# A minibinder against orotate phosphoribosyltransferase

A serine in a surface loop of the target sat where two helices of the starting binder met, touched by side chains from both. The target was orotate phosphoribosyltransferase, an enzyme of pyrimidine biosynthesis, and the binder was a 70-residue minibinder. All structures and outcomes described here were predicted by computation, and none was measured.

Target sequence: MSEQAIAELIEKTEALQTGHFQLASGLHASRFFRCIKLLRYPQAAEIIFAEIGRRFANENIDYVLGANEAGSILAFEVAKHLGVEVAIAREKAGTYNLIEGFAFPVGAQVLVVDDITTTGGTAKQLLAIARQANAEPVGVGLVATKGLFNIDLSCRTEVLISLQGMDAMSPENCTLCQQQIPLTT

Starting binder sequence: QKLTTPELIARFKALQAYLIAVLKGAEELKDASPLQREMGEYERDDVIEMLRATAELIVESIEEEARRGQ

Backbone model:
Amino acid sequence: MSEQAIAELIEKTEALQTGHFQLASGLHASRFFRCIKLLRYPQAAEIIFAEIGRRFANENIDYVLGANEAGSILAFEVAKHLGVEVAIAREKAGTYNLIEGFAFPVGAQVLVVDDITTTGGTAKQLLAIARQANAEPVGVGLVATKGLFNIDLSCRTEVLISLQGMDAMSPENCTLCQQQIPLTT
Amino acid sequence: QKLTTPELIARFKALQAYLIAVLKGAEELKDASPLQREMGEYERDDVIEMLRATAELIVESIEEEARRGQ
């Protein structure tokens, strides 16, 4: 599935919106993304999340690990596509832990997934969970990144869509203002 | 590309000012459209994540310096 086809489907669900947005800070952006809006459409979400599974189909995977609302649903769908087990972590007071009932056997091959990231922070914490359990992280699958993702996660990283034009900018530097395109309301 | 401790601190201070602007703008937009409220929540959460990640790097940078000064 091409990045363009992914973008079109995400945009159809309103998870990715293109326009001339004025943000709360007063800065401008041309794109706005919320993965939670994709989850309103399970068939679209399943198609997109299965693409992460396809990209890792050549790896030996025992578990797919995700966290929080969107990441847990993502991990479930990827694990279902691969025919493997899911593991779920929860953030509490800044720390991620597996929820009760989930554990990794020693040497388990773990794929980490996350919905959208700028910093890779959640993915790093999930990788640490796997390593602390003496499991083996085999990769990270990300639905979206906000711009170019340069963070070294020390394993194979797959990104379905790199969202350009997501950076907030001053009106003086906004290309859409320079083109006299009205703000999206 | 690795930032120095002073550069990370400067970035953190800039992100603090950015967060303040987002919070003020979100209060002014609380009666705005559902989309504008959602964009405000998104921008707030994004800046908070950048602050958290930068703080983590600052702590790591300071700890590395302390090890080298032993």

That serine was Ser25. Binder Tyr18 and Val22 lay against it from helix 1, while Glu43 on helix 2 hydrogen-bonded to it. Helix 2 also ran past target Phe21 and Phe32 at one end and target Thr118, Thr119 and Lys146 toward the other.

## Variant 1

With glutamate 38 to aspartate and methionine 50 to aspartate applied, predicted binding was greatly reduced. Binder Glu38 had rested on target Phe32 and formed a salt bridge with target Lys37, while binder Met50 only grazed target Thr119. The variant could not be placed reliably on the target, so neither replacement could be singled out.

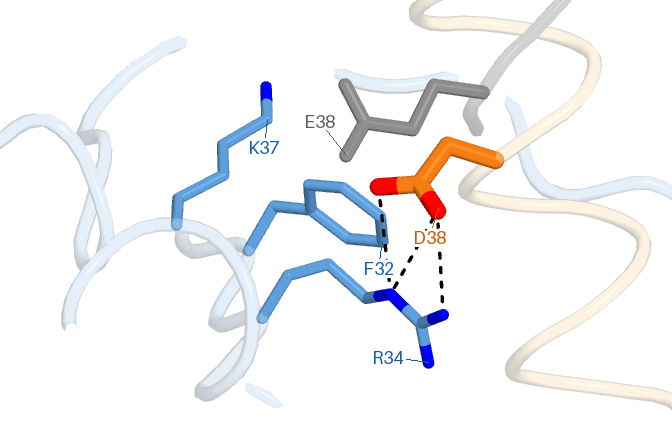
Binder glutamate 38 to aspartate, with the old side chain gray, the new one orange, and target Phe32, Arg34 and Lys37 blue. Dashes in these pictures mark polar contacts in a single prediction; the text follows the consensus of the predictions, so the two can differ.

## Variant 2

Glutamate 38 to lysine with glutamate 49 to phenylalanine was classed as strongly affinity-reducing in the prediction. No dependable complex emerged. The first replacement reversed a charge that had paired with target Lys37, and the second removed the group that had hydrogen-bonded to target Thr119. Either could have been costly.

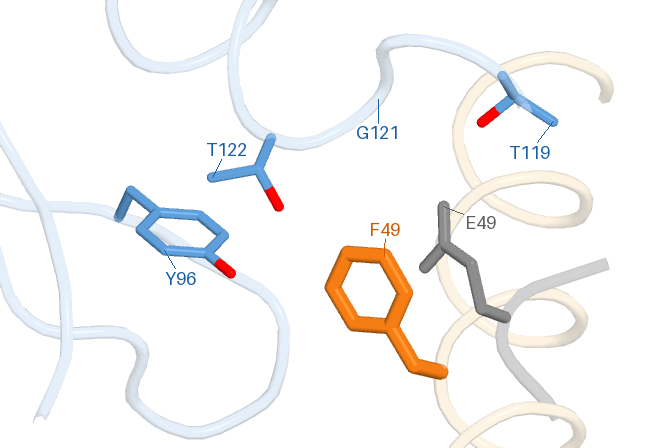
Binder glutamate 49 to phenylalanine, with target Tyr96, Thr119, Gly121 and Thr122.

## Variant 3

Alanine 21 to aspartate with leucine 35 to methionine was expected to strengthen the complex. Binder Ala21 had hardly reached the target loop, whereas Asp21 lay against its Ser25. Binder Leu35 had touched target Phe32, and the longer, flexible Met35 reached target Gln17 and Phe21 instead. Farther along, binder Met50 gained contact with target Thr118 and Phe149, and binder Ala53 with Phe149.

Fuller packing at both ends of helix 2 may explain the gain, though the replacements were not tested separately. Both were carried forward in the best design so far.

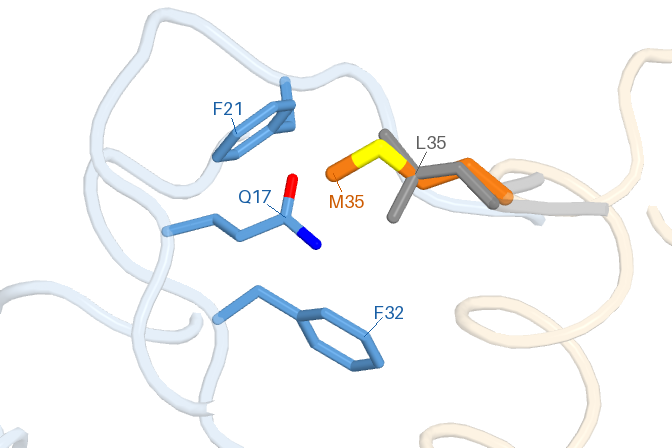
Binder leucine 35 to methionine, with target Gln17, Phe21 and Phe32.

## Variant 4

With aspartate 46 to tyrosine and glutamate 49 to leucine applied, modelled binding fell sharply. Binder Asp46 had formed a salt bridge with target Lys146 and a hydrogen bond with target Thr118, and binder Glu49 had bonded to target Thr119. The variant had no trustworthy placement, plausibly because this polar patch had lost both carboxylate partners.

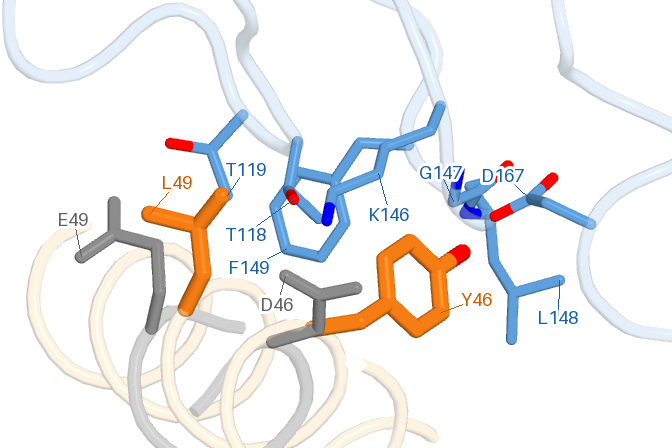
Binder aspartate 46 to tyrosine and glutamate 49 to leucine, laid onto the earlier design's pose, with target Thr118, Thr119 and Lys146.

## Variant 5

The prediction classed methionine 39 to tryptophan with alanine 53 to valine as strongly affinity-reducing. Binder Met39 had nestled among target Phe21, Leu23 and Phe32. Tryptophan kept the phenylalanines but exchanged Leu23 for target Thr184. Binder Val53 kept target Thr119 and lost Phe149.

Binder Met35 also came away from target Phe21, and binder Asp46 lost its hydrogen bond to target Thr118. The rigid indole may have fitted the hydrophobic cluster less well than methionine, although valine could have contributed.

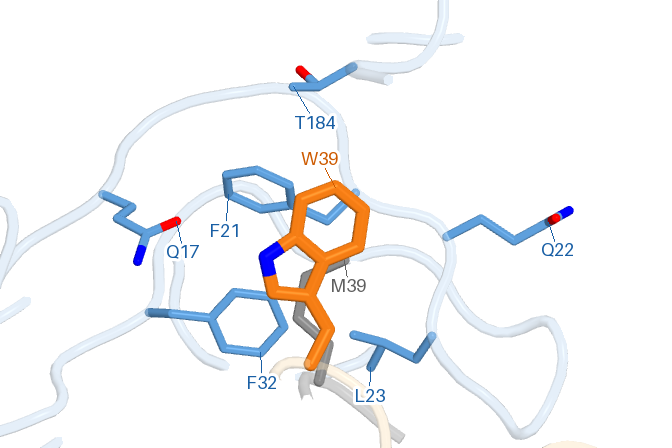
Binder methionine 39 to tryptophan, with target Phe21, Leu23, Phe32 and Thr184.

## Variant 6

Alanine 26 to methionine with isoleucine 48 to leucine was expected to strengthen the complex. Binder position 26 only brushed target Ala24 before and after, and position 48 had no lasting target contact in either form. Binder Asp46 now rested against target Thr118 without its hydrogen bond, while binder Glu38 left target Phe32 and binder Met50 left target Thr118.

These contacts did not explain the gain. Both replacements were kept in the best design so far.

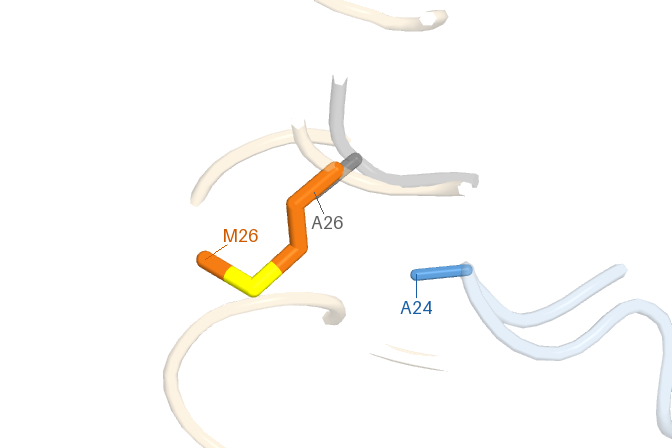
Binder alanine 26 to methionine, with target Ala24.

## Variant 7

With arginine 11 to phenylalanine and glutamate 49 to arginine applied, binding was predicted to be much weaker. Binder Arg11 had scarcely met target Phe149, whereas binder Glu49 had hydrogen-bonded to target Thr119. That made the charge reversal at position 49 the likelier cause, but there was no reliable structure to check this against.

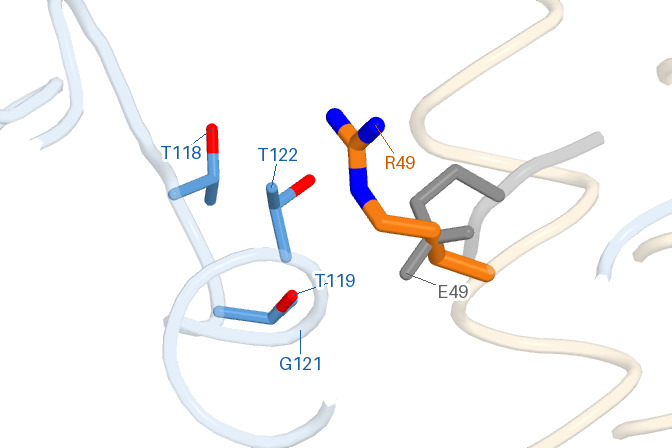
Binder glutamate 49 to arginine, with target Thr118, Thr119, Gly121 and Thr122.

## Variant 8

Glutamate 38 to glycine with methionine 39 to glutamate was computed to be strongly affinity-reducing. In the best design so far, binder Glu38 paired with target Arg34, and binder Met39 sat among target Phe21, Leu23 and Phe32. The variant's position on the target was uncertain. Glycine would remove the salt bridge and could loosen the helix, while glutamate would bring a charge into a hydrophobic cluster.

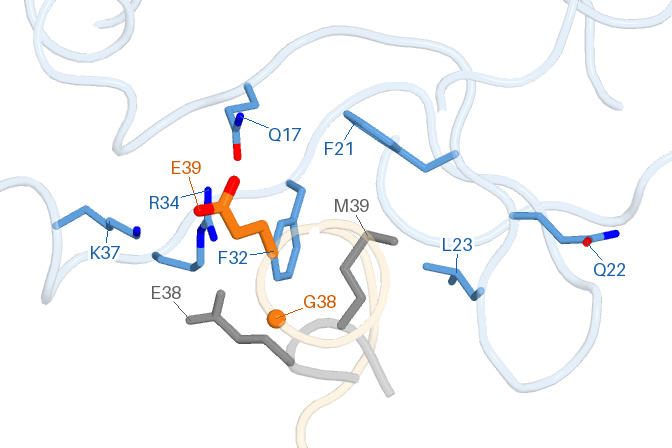
Binder methionine 39 to glutamate and glutamate 38 to glycine, laid onto the earlier design's pose, with target Phe21, Leu23, Phe32 and Arg34.

## Variant 9

Tyrosine 18 to histidine with methionine 26 to isoleucine was expected to weaken the complex. Binder Tyr18 had covered target Ser25 and Leu27, which the smaller histidine only skimmed. Binder position 26 stayed at the fringe of target Ala24. Contacts also shifted around target Thr118 and Lys146, but reduced coverage of the serine loop seemed the simplest explanation.

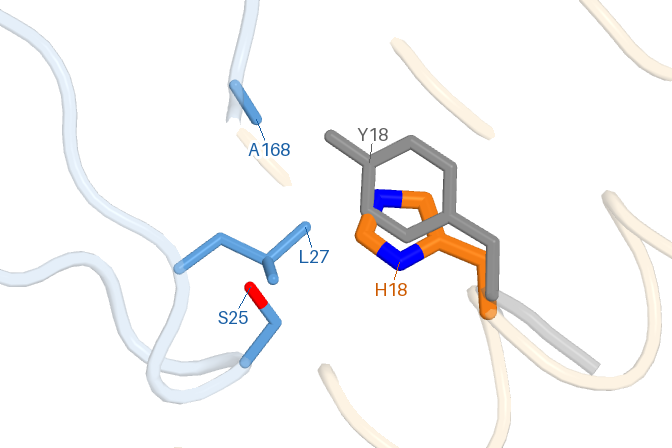
Binder tyrosine 18 to histidine, with target Ser25, Leu27 and Ala168.

## Variant 10

With tyrosine 18 to arginine and aspartate 46 to leucine applied, predicted binding was reduced. Binder Arg18 kept target Leu27 but lost Ser25. Binder Leu46 lay against target Thr118 and Leu148 and could not form the salt bridge with Lys146. New hydrogen bonds from binder Tyr42 to target Lys146 and from binder Glu49 to target Thr118 apparently did not compensate.

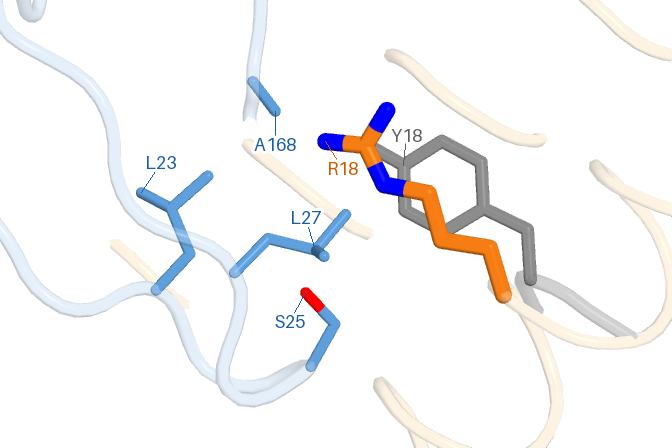
Binder tyrosine 18 to arginine, with target Leu23, Ser25, Leu27 and Ala168.

## Variant 11

Glutamine 1 to arginine with aspartate 46 to glutamine was classed as affinity-reducing in the prediction. The binder's first residue lost only a glancing contact with target Asn150. Binder Gln46 hydrogen-bonded to target Thr118 but gave up the salt bridge with target Lys146. As packing was gained elsewhere, the result suggested that the negative charge at position 46 mattered.

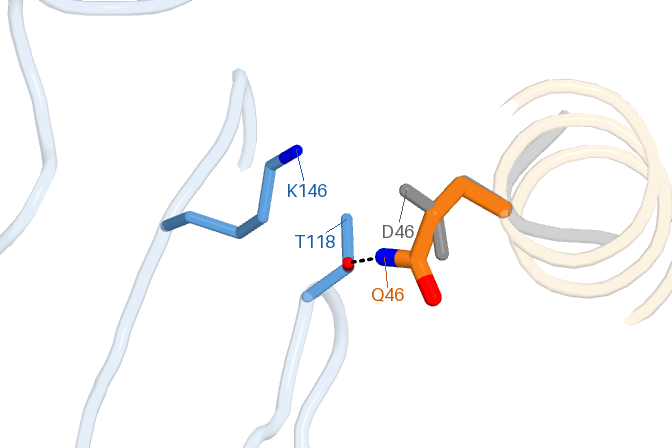
Binder aspartate 46 to glutamine, with target Thr118 and Lys146.

## Variant 12

Glutamate 38 to aspartate with methionine 50 to valine was expected to loosen the complex. Binder Asp38 kept the salt bridge with target Arg34 and also paired with target Lys37. Binder Met50 had reached target Leu148 and Phe149, whereas Val50 met target Thr118 instead.

Lost hydrophobic contact, or valine's poor fit in helices, may have outweighed the added pairing. Asp38 had also appeared in variant 1, which hinted that Asp50 drove the larger loss there, though the backgrounds differed.

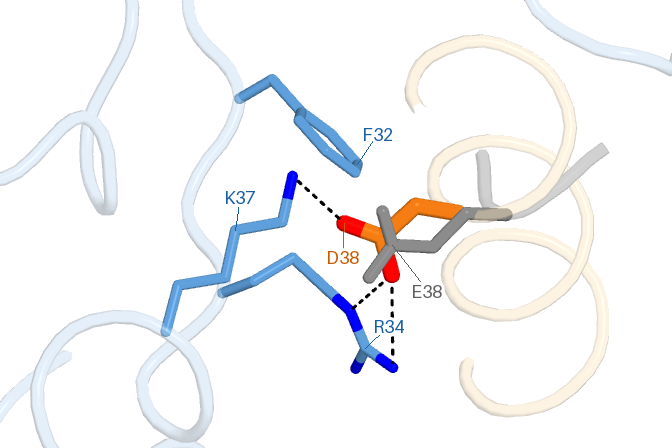
Binder glutamate 38 to aspartate, with target Phe32, Arg34 and Lys37.

## Variant 13

With leucine 29 to arginine and glutamate 49 to tryptophan applied, computed binding dropped steeply. Binder position 29 exchanged packing against target Ala24 for a hydrogen bond to target Gln22. Binder Trp49 lay against target Gly121, without the former hydrogen bond to Thr119, and binder Ala53 lost target Phe149. This again suggested a role for Glu49, without isolating it.

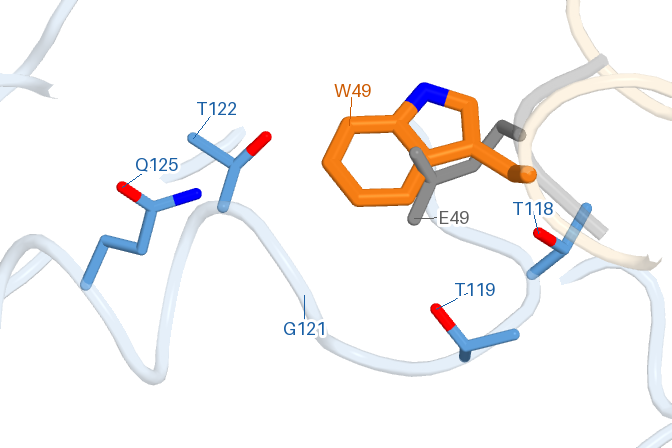
Binder glutamate 49 to tryptophan, with target Thr119, Gly121 and Gln125.

## Variant 14

The prediction classed glutamate 43 to tryptophan with glutamate 49 to leucine as strongly affinity-reducing. Binder Glu43 had hydrogen-bonded to the backbone of target Ala24 and Ser25 and to the serine's side chain. A carboxylate suits such a loop because it accepts bonds from backbone amides and hydroxyls, which tryptophan cannot do in the same way. The bond to target Thr119 was also removed, and no credible complex was obtained.

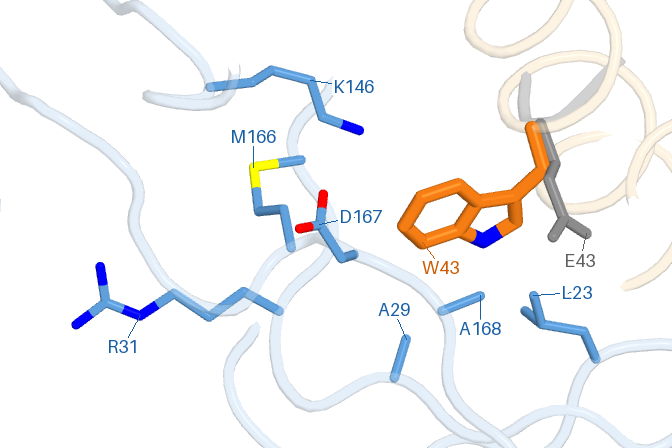
Binder glutamate 43 to tryptophan, with target Leu23, Arg31, Lys146 and Met166.

## Variant 15

Glutamate 38 to arginine with glutamate 43 to asparagine was expected to weaken the complex greatly. The binding arrangement was left unresolved. Binder Arg38 may have repelled target Arg34, the glutamate's former partner, and the shorter, neutral Asn43 may have failed to hold the target's serine loop.

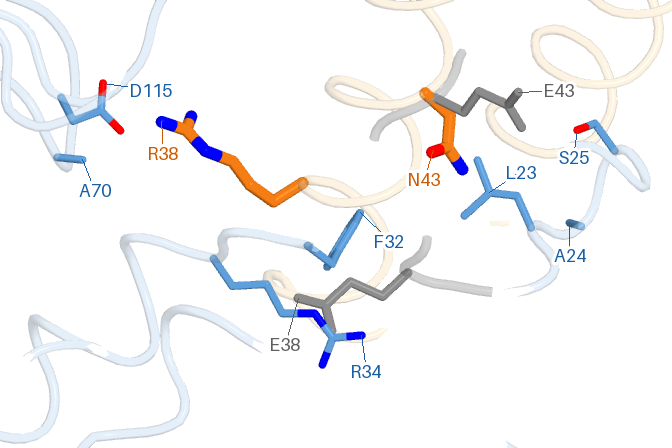
Binder glutamate 43 to asparagine and glutamate 38 to arginine, with target Ala24, Ser25, Phe32 and Arg34.

## Variant 16

With glutamine 1 to tyrosine and leucine 57 to methionine applied, predicted binding was roughly maintained. Binder Tyr1 made no persistent target contact. Binder Met57 reached target Phe149, which leucine had not, but this brought no evident benefit. Neither replacement was carried forward.

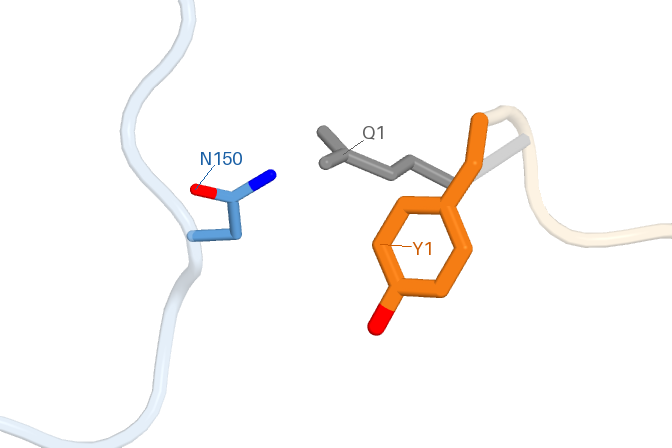
Binder glutamine 1 to tyrosine, with target Asn150.

## Variant 17

Valine 22 to histidine with methionine 50 to leucine was computed to be strongly affinity-reducing. Binder His22 gained a hydrogen bond to target Ser25, but binder Tyr18 and Asp21 came off that serine, and binder Glu43 lost its bond to the backbone of target Ala24. Binder Leu50 kept target Phe149 and traded Leu148 for Thr118. The bulkier histidine probably displaced its neighbours around the loop, although leucine may have shared the cost.

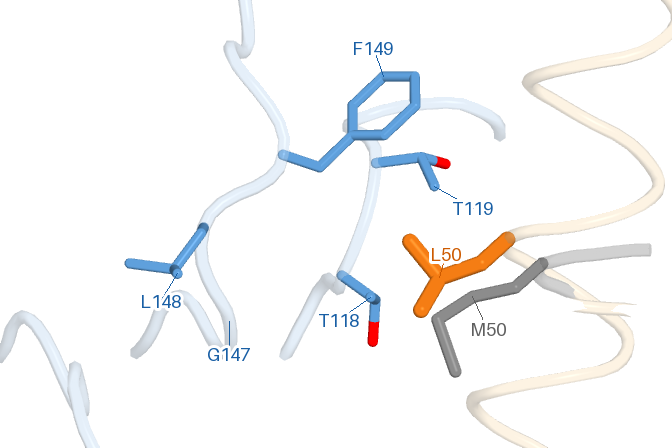
Binder methionine 50 to leucine, with target Thr118, Leu148 and Phe149.

## The final design and what the target favored

The best design overall was variant 6, which was predicted to bind far better than the start. It carried alanine 21 to aspartate, alanine 26 to methionine, leucine 35 to methionine and isoleucine 48 to leucine.

Final binder sequence: QKLTTPELIARFKALQAYLIDVLKGMEELKDASPMQREMGEYERDDVLEMLRATAELIVESIEEEARRGQ

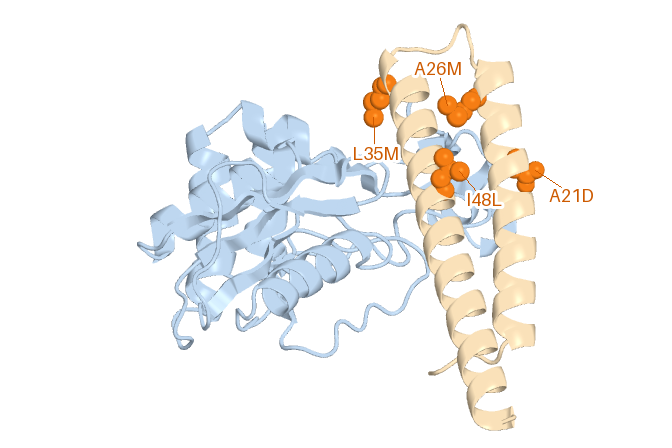
The whole final complex, with the target pale blue, the binder pale orange and the side chains that differ from the start as orange spheres.

Because replacements came in pairs, the preferences at single positions remained inferences. The predictions favored acidic side chains along binder helix 2: Glu43 for the target's Ala24 and Ser25, Asp46 for its Lys146, Glu49 for its Thr119, and an acid at position 38 for its Arg34.

They also favored flexible hydrophobic side chains around these polar contacts. Binder Met35 and Met39 served the patch around target Phe21, while binder Met50 and the small Ala53 served the patch around target Phe149. Binder Tyr42 lay against target Phe32 and Arg34 but was never varied. On binder helix 1, the preferred arrangement around target Ser25 was a large aromatic ring at position 18, aspartate at 21 and a compact valine at 22.

The predictions disfavored variants that neutralized or reversed the helix 2 acids, put charge or a bulky ring at binder position 39, shortened binder Met50, or crowded the target's serine loop, even when a new hydrogen bond formed there.